Interviewer: This site on an NlpC/P60 domain-containing protein mixes exposed hydrophobic side chains with charged ones, across a helix and several loops. A binder has to cover the greasy patches while accommodating the charges beside them.

The target is: MKMKNKEFVSKLKNIAENYKTLYVMGCNGAALTNINKEIYIKSDSFNQDPERIKKIKNATSDTYGFDCVSIIKAILWGWEGDNDHIYGGATYLKDGILDVNADTMISQTSPTKDFSNILEGEVVWIKGHIGVYIGDGLVVECSPKFQDKVQITALENIGKKKGYESRKWSMHGKLPYIEY

The starting minibinder, 63 residues long, is: MSEAEEDRAILEEIVAKFASELAVILENFDPDSEEDQRSLRAFLEHYAETFRAYVEFVRRRRQ

Predicted starting complex, target first:
Amino acid sequence: MKMKNKEFVSKLKNIAENYKTLYVMGCNGAALTNINKEIYIKSDSFNQDPERIKKIKNATSDTYGFDCVSIIKAILWGWEGDNDHIYGGATYLKDGILDVNADTMISQTSPTKDFSNILEGEVVWIKGHIGVYIGDGLVVECSPKFQDKVQITALENIGKKKGYESRKWSMHGKLPYIEY
Amino acid sequence: MSEAEEDRAILEEIVAKFASELAVILENFDPDSEEDQRSLRAFLEHYAETFRAYVEFVRRRRQ
Repeated sequence: MKMKNKEFVSKLKNIAENYKTLYVMGCNGAALTNINKEIYIKSDSFNQDPERIKKIKNATSDTYGFDCVSIIKAILWGWEGDNDHIYGGATYLKDGILDVNADTMISQTSPTKDFSNILEGEVVWIKGHIGVYIGDGLVVECSPKFQDKVQITALENIGKKKGYESRKWSMHGKLPYIEY
Repeated sequence: MSEAEEDRAILEEIVAKFASELAVILENFDPDSEEDQRSLRAFLEHYAETFRAYVEFVRRRRQ
């Protein structure tokens, strides 16, 4: 049974609001234990930039690492913030959902440039980056820009919002894994 | 790419991640550290689940 879009949005908001998170390229929701810090610093050149290493090493062990698309995959794979599981409860490839990058994920939708009819739980995409529309002109995204974590930003395509950083996106679309 | 080629690529990626992550864990492992022992156990449990999920993924493809 597919996750409903309202449930998907609720899970995204919960992560953004109630968990410590950090942008870590290639990390699918792992807690940043000392061992996981070493794994991810070695695994991707983005994480080897000196300022990124400093942020990763300074993170507490209850901080969860994500990249832009991995927040989406982690939720679809069952992430629940479980400290006793390496990926917070997510199971790689759960329900046959493949490990794709942001550009591949948008291609799995029927994307459109027309933001006037966007629904909660749709992905929003620009080349190399992805987020999820959560209603009320807002997006959950994980980005090293702005707060360098899972964060809420304004969907600039339909208007800036006071108190939020904003981003203009190229397209949006409905994921085949979500019921809208 | 064929389905067989796709499935092998997924498996090769899983095995490569398993091997490289295990090497990092064992290179830095302190047998007297409870945190390291917990991390190794969680790692092994995760990959057991991952390999089972891969087998199920292939089974679904054949149906």

How do they meet?

Designer: All structures and binding effects here are model predictions, with no assay behind them. The binder's first helix lies against target I39 and Y92, and its second runs from target I35 past Y87 to L98.

Interviewer: Is S39R, in the second helix, an improvement over the starting design?

Designer: Yes, a predicted improvement, so it becomes the incumbent. Serine rests against target I35. Arginine instead reaches a target loop, hydrogen-bonding to N83 and its backbone and forming a salt bridge with D84. Its length and positive charge plausibly suit that acidic spot.

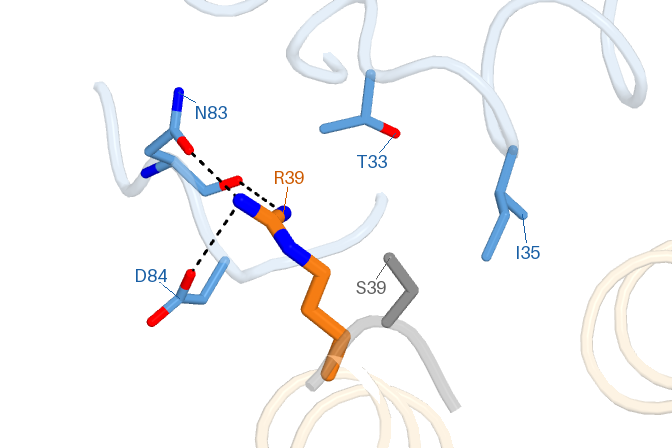
S39R near target T33, I35, N83 and D84, with the old side chain gray, the new one orange and target residues blue. Each close-up shows one of several predicted models, with close polar atoms joined by dashes; some don't hold up in repeat predictions, and the text doesn't count them.

Interviewer: Does R39T hold the target more tightly?

Designer: Seemingly not; the predicted grip stays similar, and arginine remains. Threonine gives up target N83 and D84 for I35, while binder E35 picks up target T33 and the N34 backbone. The two sets of contacts may be worth about the same.

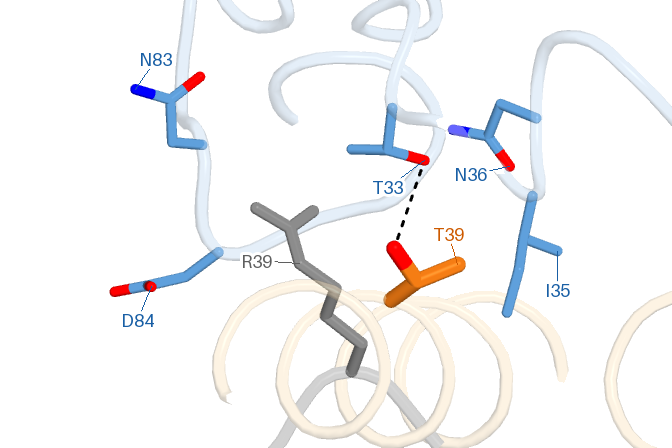
R39T with target T33, I35, N36, N83 and D84.

Interviewer: How would you categorise E21R, in the first helix?

Designer: Affinity-reducing, by prediction. Both residues touch target I39, and arginine adds a hydrogen bond to Y87. But contacts with target Y92, D84 and H85 disappear elsewhere, so I suspect the long, positive side chain unsettles the fit.

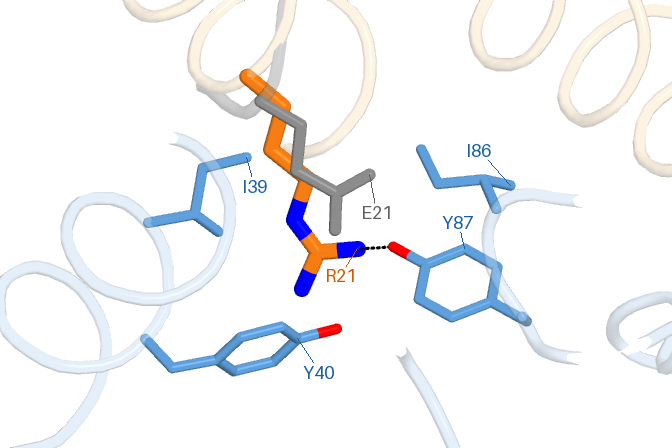
E21R with target I39, Y40, I86 and Y87.

Interviewer: Does F43R, in the second helix, improve binding?

Designer: No, it's predicted to be roughly neutral, so phenylalanine stays. Arginine keeps the contact with target I86 and adds hydrogen bonds to N36 and Y87. Meanwhile binder R38 loses its salt bridge to target D84, which may cancel the gain.

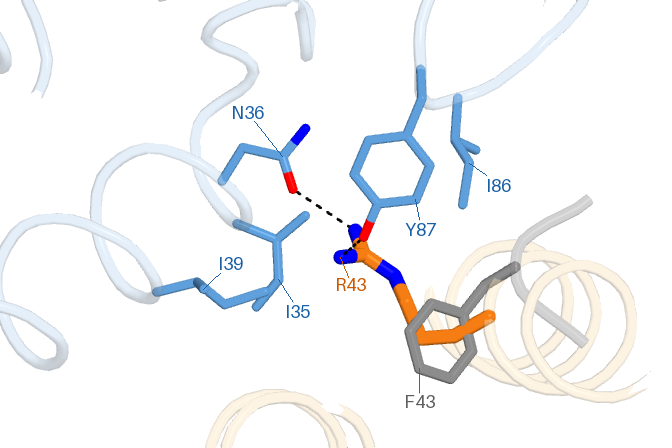
F43R with target I35, N36, I39, I86 and Y87.

Interviewer: Is R39I an improvement over the incumbent?

Designer: No, it's a predicted step backward. Isoleucine trades the bonds to target N83 and D84 for contact with I35. Threonine makes that trade without a penalty, so perhaps the position needs some polarity, and a purely greasy side chain can't compensate.

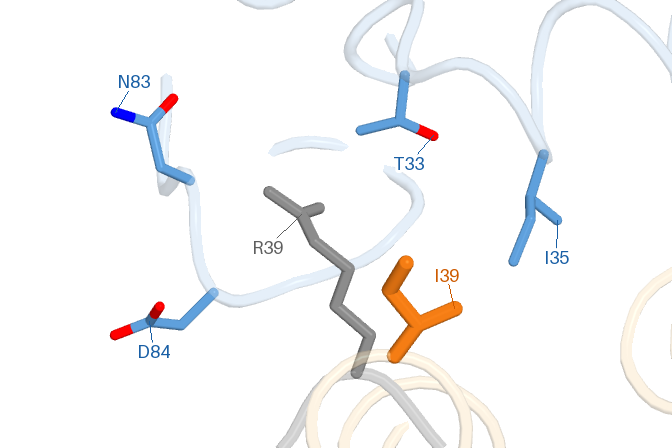
R39I with target T33, I35, N83 and D84.

Interviewer: Does I25V, in the first helix, tighten the hold?

Designer: Seemingly not; the modelled grip is similar, and isoleucine stays. It only grazes target I35 and I39, and the shorter valine grazes just I35. Binder H46 also loses contacts, but removing one methyl group here appears to cost little.

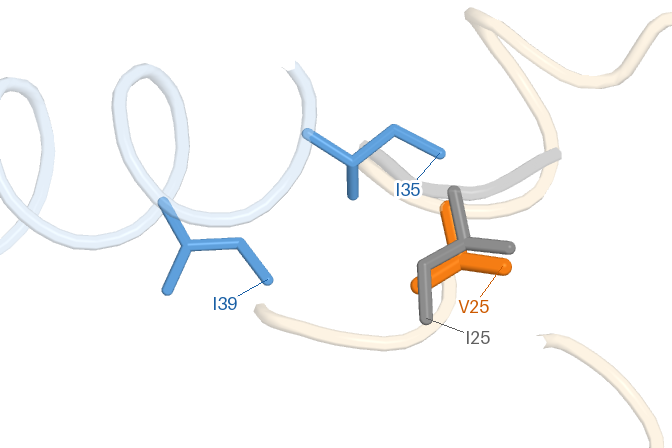
I25V with target I35 and I39.

Interviewer: Which category fits R38N, in the second helix?

Designer: Affinity-reducing, in the model. Arginine lies against target D84 and forms a salt bridge with it, whereas asparagine makes no lasting contact. It probably lacks both the reach and the charge for that aspartate.

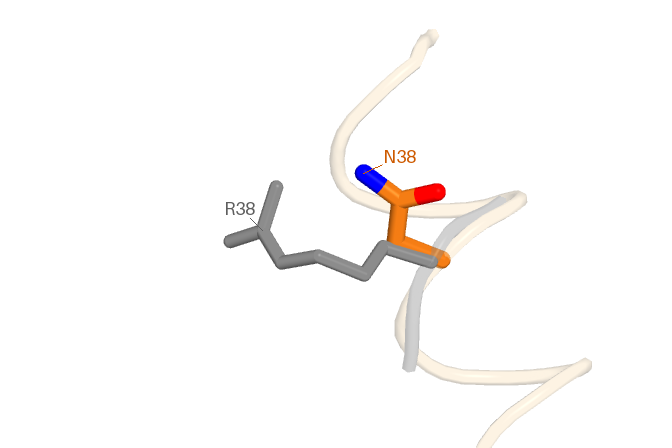
R38N, with the old binder laid onto the new pose and no target residue close enough to draw.

Interviewer: Does K17R/Q37R/L40F improve binding?

Designer: Yes, the prediction improves, and all three edits carry forward. In the first helix, K17 simply rests on target Y92. R17 keeps that contact, hydrogen-bonds to Y87 and Y92, and forms a salt bridge with D99, as its broad guanidinium group allows. Binder positions 37 and 40 have no persistent target contact before or after. That makes R17 a plausible contributor, but the trial doesn't isolate it.

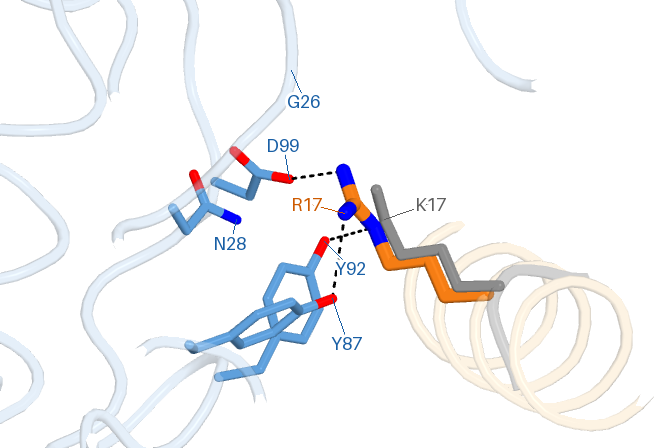
K17R with target G26, N28, Y87, Y92 and D99.

Interviewer: Is E21K an improvement over this incumbent?

Designer: No, it's a large predicted step backward. Glutamate touches target I39 and now hydrogen-bonds to Y87. With lysine, the model can't place the binder reliably, so there are no new contacts to interpret. Together with E21R, this suggests positive charge is unwelcome here.

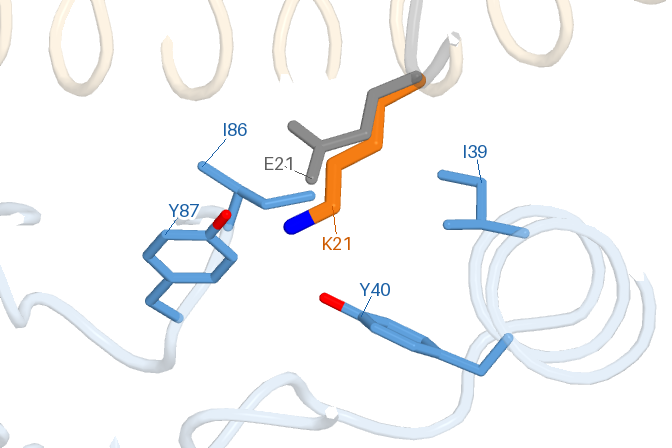
E21K laid onto the earlier design's pose, with target I39, Y40, I86 and Y87.

Interviewer: Does E27Y/R38K/R39S hold on more tightly?

Designer: Seemingly not; its predicted grip loosens greatly. Tyrosine at 27 escapes the like charge of target E38 but forfeits a salt bridge to K42. Lysine at 38 keeps only the charge pairing with target D84, and serine at 39 leaves N83 and D84 for I35. Several polar links vanish together, so I can't apportion the loss.

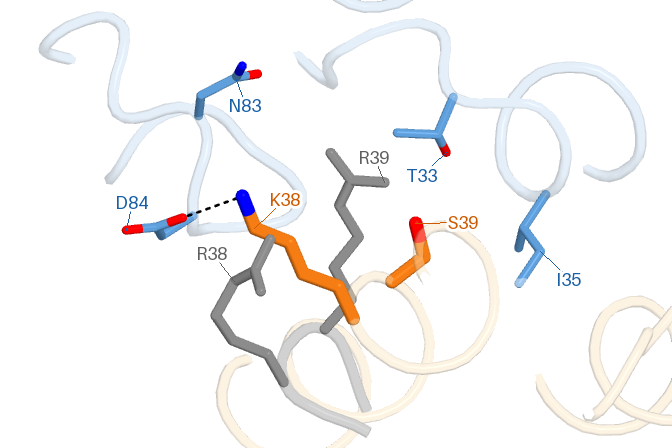
R39S and R38K with target T33, I35, N83 and D84.

Interviewer: How would you categorise R38K alone?

Designer: Predicted to be affinity-reducing. Lysine retains both the close contact and the salt bridge with target D84, so the contacts don't explain the drop. Arginine's ability to engage a carboxylate through two nitrogens may matter.

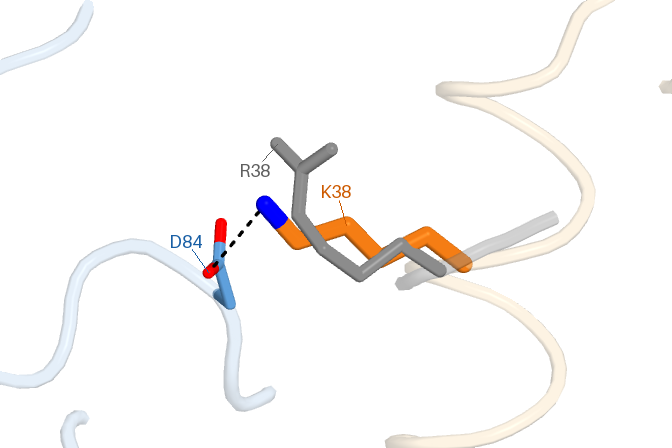
R38K with target D84.

Interviewer: Does A42Y/E45Y/T50I, all in the second helix, improve binding?

Designer: No, it makes predicted binding much worse. A42 brushes target D84 and H85, while tyrosine presses against D84. Position 45 stays clear of the target, and position 50 meets Y92 either way. Binder R17 and E21 lose hydrogen bonds to target Y92 and Y87, respectively, so the added bulk may shift the helices.

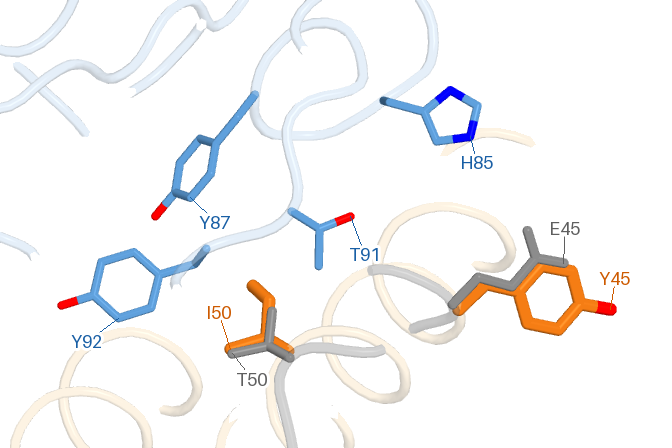
T50I and E45Y with target H85, Y87, T91 and Y92.

Interviewer: Is E21Q/E49D an improvement over the incumbent?

Designer: Yes, a predicted improvement, and both edits are kept. Glutamine stays against target I39 but lacks glutamate's hydrogen bond to Y87. Position 49, in the second helix, only skims target T91 with either residue. A neutral side chain may be more comfortable beside an isoleucine, but the contacts don't clearly explain the gain, and neither edit is tried alone.

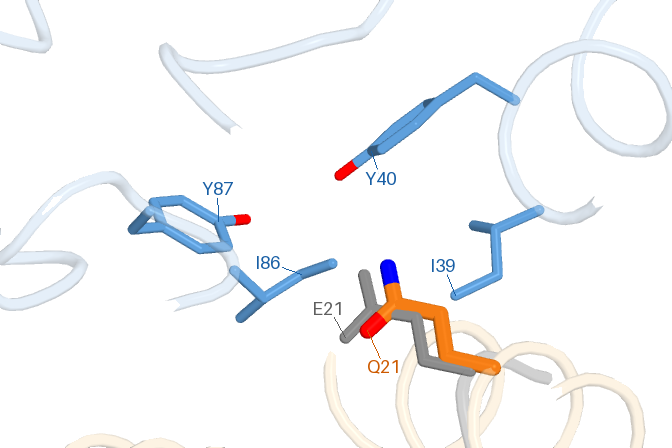
E21Q with target I39, Y40, I86 and Y87.

Interviewer: On this background, does R39T hold the target more tightly?

Designer: Seemingly yes, by prediction, so it becomes the incumbent. Threonine again exchanges target N83 and D84 for I35, and binder E35 again gains target T33 and the N34 backbone. This time threonine also hydrogen-bonds to target T33. That bond may be why a previously neutral edit helps in new surroundings.

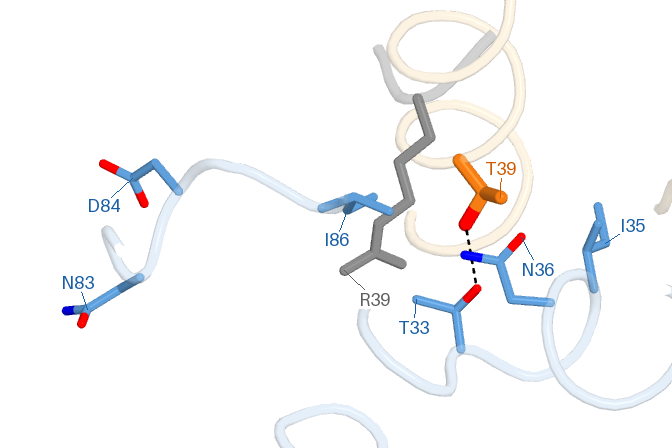
R39T with target T33, I35, N36, N83, D84 and I86.

Interviewer: Where would you classify F29A/T39I/A42L?

Designer: Strongly affinity-reducing, as computed. Position 29, in the binder's loop, stays at the fringe of target I35. Isoleucine at 39 keeps target I35 but can't hydrogen-bond to T33. Leucine at 42 meets target D84, where alanine nestles against I86 and Y87. Binder E35 loses contacts too. Lost polarity and crowding are both plausible causes.

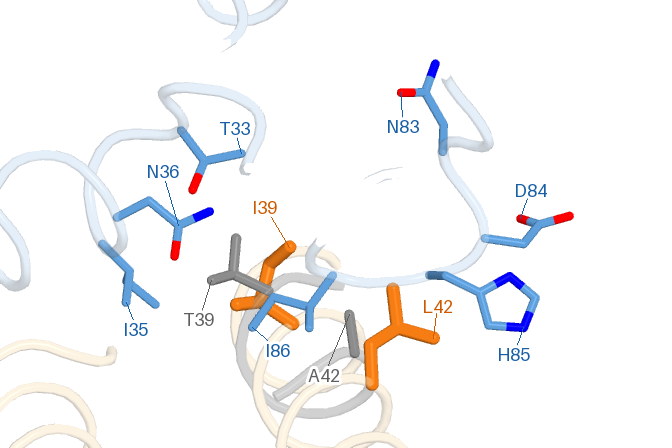
T39I and A42L with target T33, I35, N36, N83, D84, H85 and I86.

Interviewer: Does F57Y, late in the second helix, improve binding?

Designer: No, it's roughly neutral in the prediction, and phenylalanine stays. Either ring covers target G96 and L98, and the added hydroxyl finds no evident partner. The ring itself probably does the work.

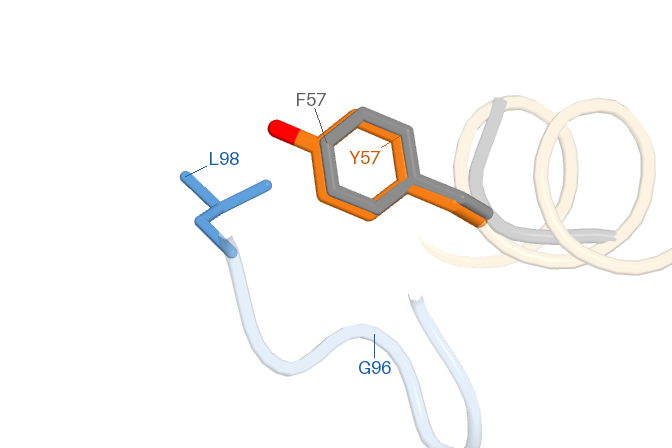
F57Y with target G96 and L98.

Interviewer: Is A42V/H46R/R60Y an improvement over the incumbent?

Designer: No, it's a large step backward in the model. Valine at 42 keeps target I86 but loses Y87. Arginine at 46 retains histidine's contact with target Y87 and adds hydrogen bonds to T91 and the G89 backbone. Tyrosine at 60 loses a faint contact with target D95 and G96. Binder A53 and Y54 also come away from target L93, so the new bonds may accompany a poorer overall fit.

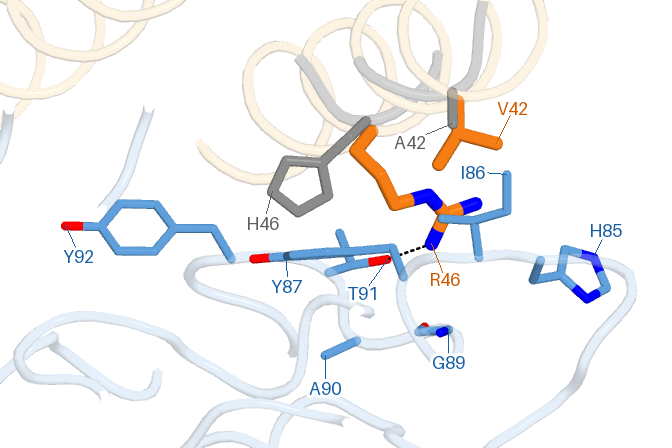
H46R and A42V with target H85, I86, Y87, G89, A90, T91 and Y92.

Interviewer: Which design comes out best overall?

Designer: The one carrying K17R/E21Q/Q37R/S39T/L40F/E49D. It is predicted to bind far better than the start, with a confidently modelled interface.

Its sequence is: MSEAEEDRAILEEIVARFASQLAVILENFDPDSEEDRRTFRAFLEHYADTFRAYVEFVRRRRQ

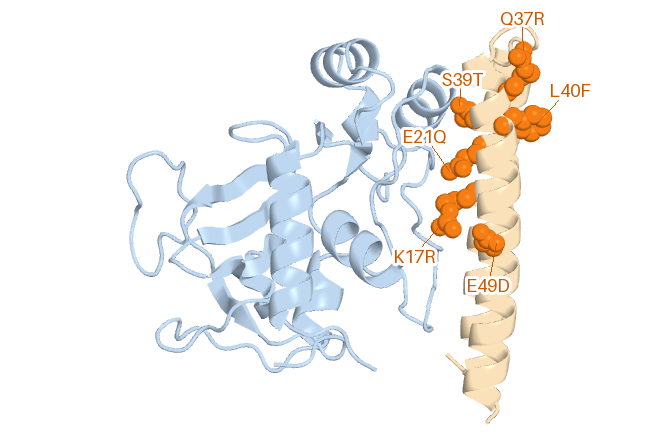
The final complex, with the target pale blue, the binder pale orange and side chains that differ from the start as orange spheres.

Interviewer: What does this target want from a binder?

Designer: The predictions favor hydrophobic cover with well-placed polar groups. Binder V24 and I25 cover target I39, I14 and T50 meet target Y92, A53 and Y54 meet target L93, and an aromatic ring at 57 covers target G96 and L98.

Among polar positions, they favor threonine at 39, bonding to target T33 while touching I35, with binder E35 engaging target N34 alongside. Arginine at 38 beats lysine and asparagine while it pairs with target D84. Arginine at 17, linking target Y92 and D99, and glutamine at 21 belong to the best design, though each arrives with other edits.

They argue against positive charge at 21 and isoleucine at 39. Alanine looks safest at 42, beside target I86 and Y87, although larger residues appear there only in combinations. Avoid choosing edits for extra hydrogen bonds alone, since several add bonds without improving predicted binding.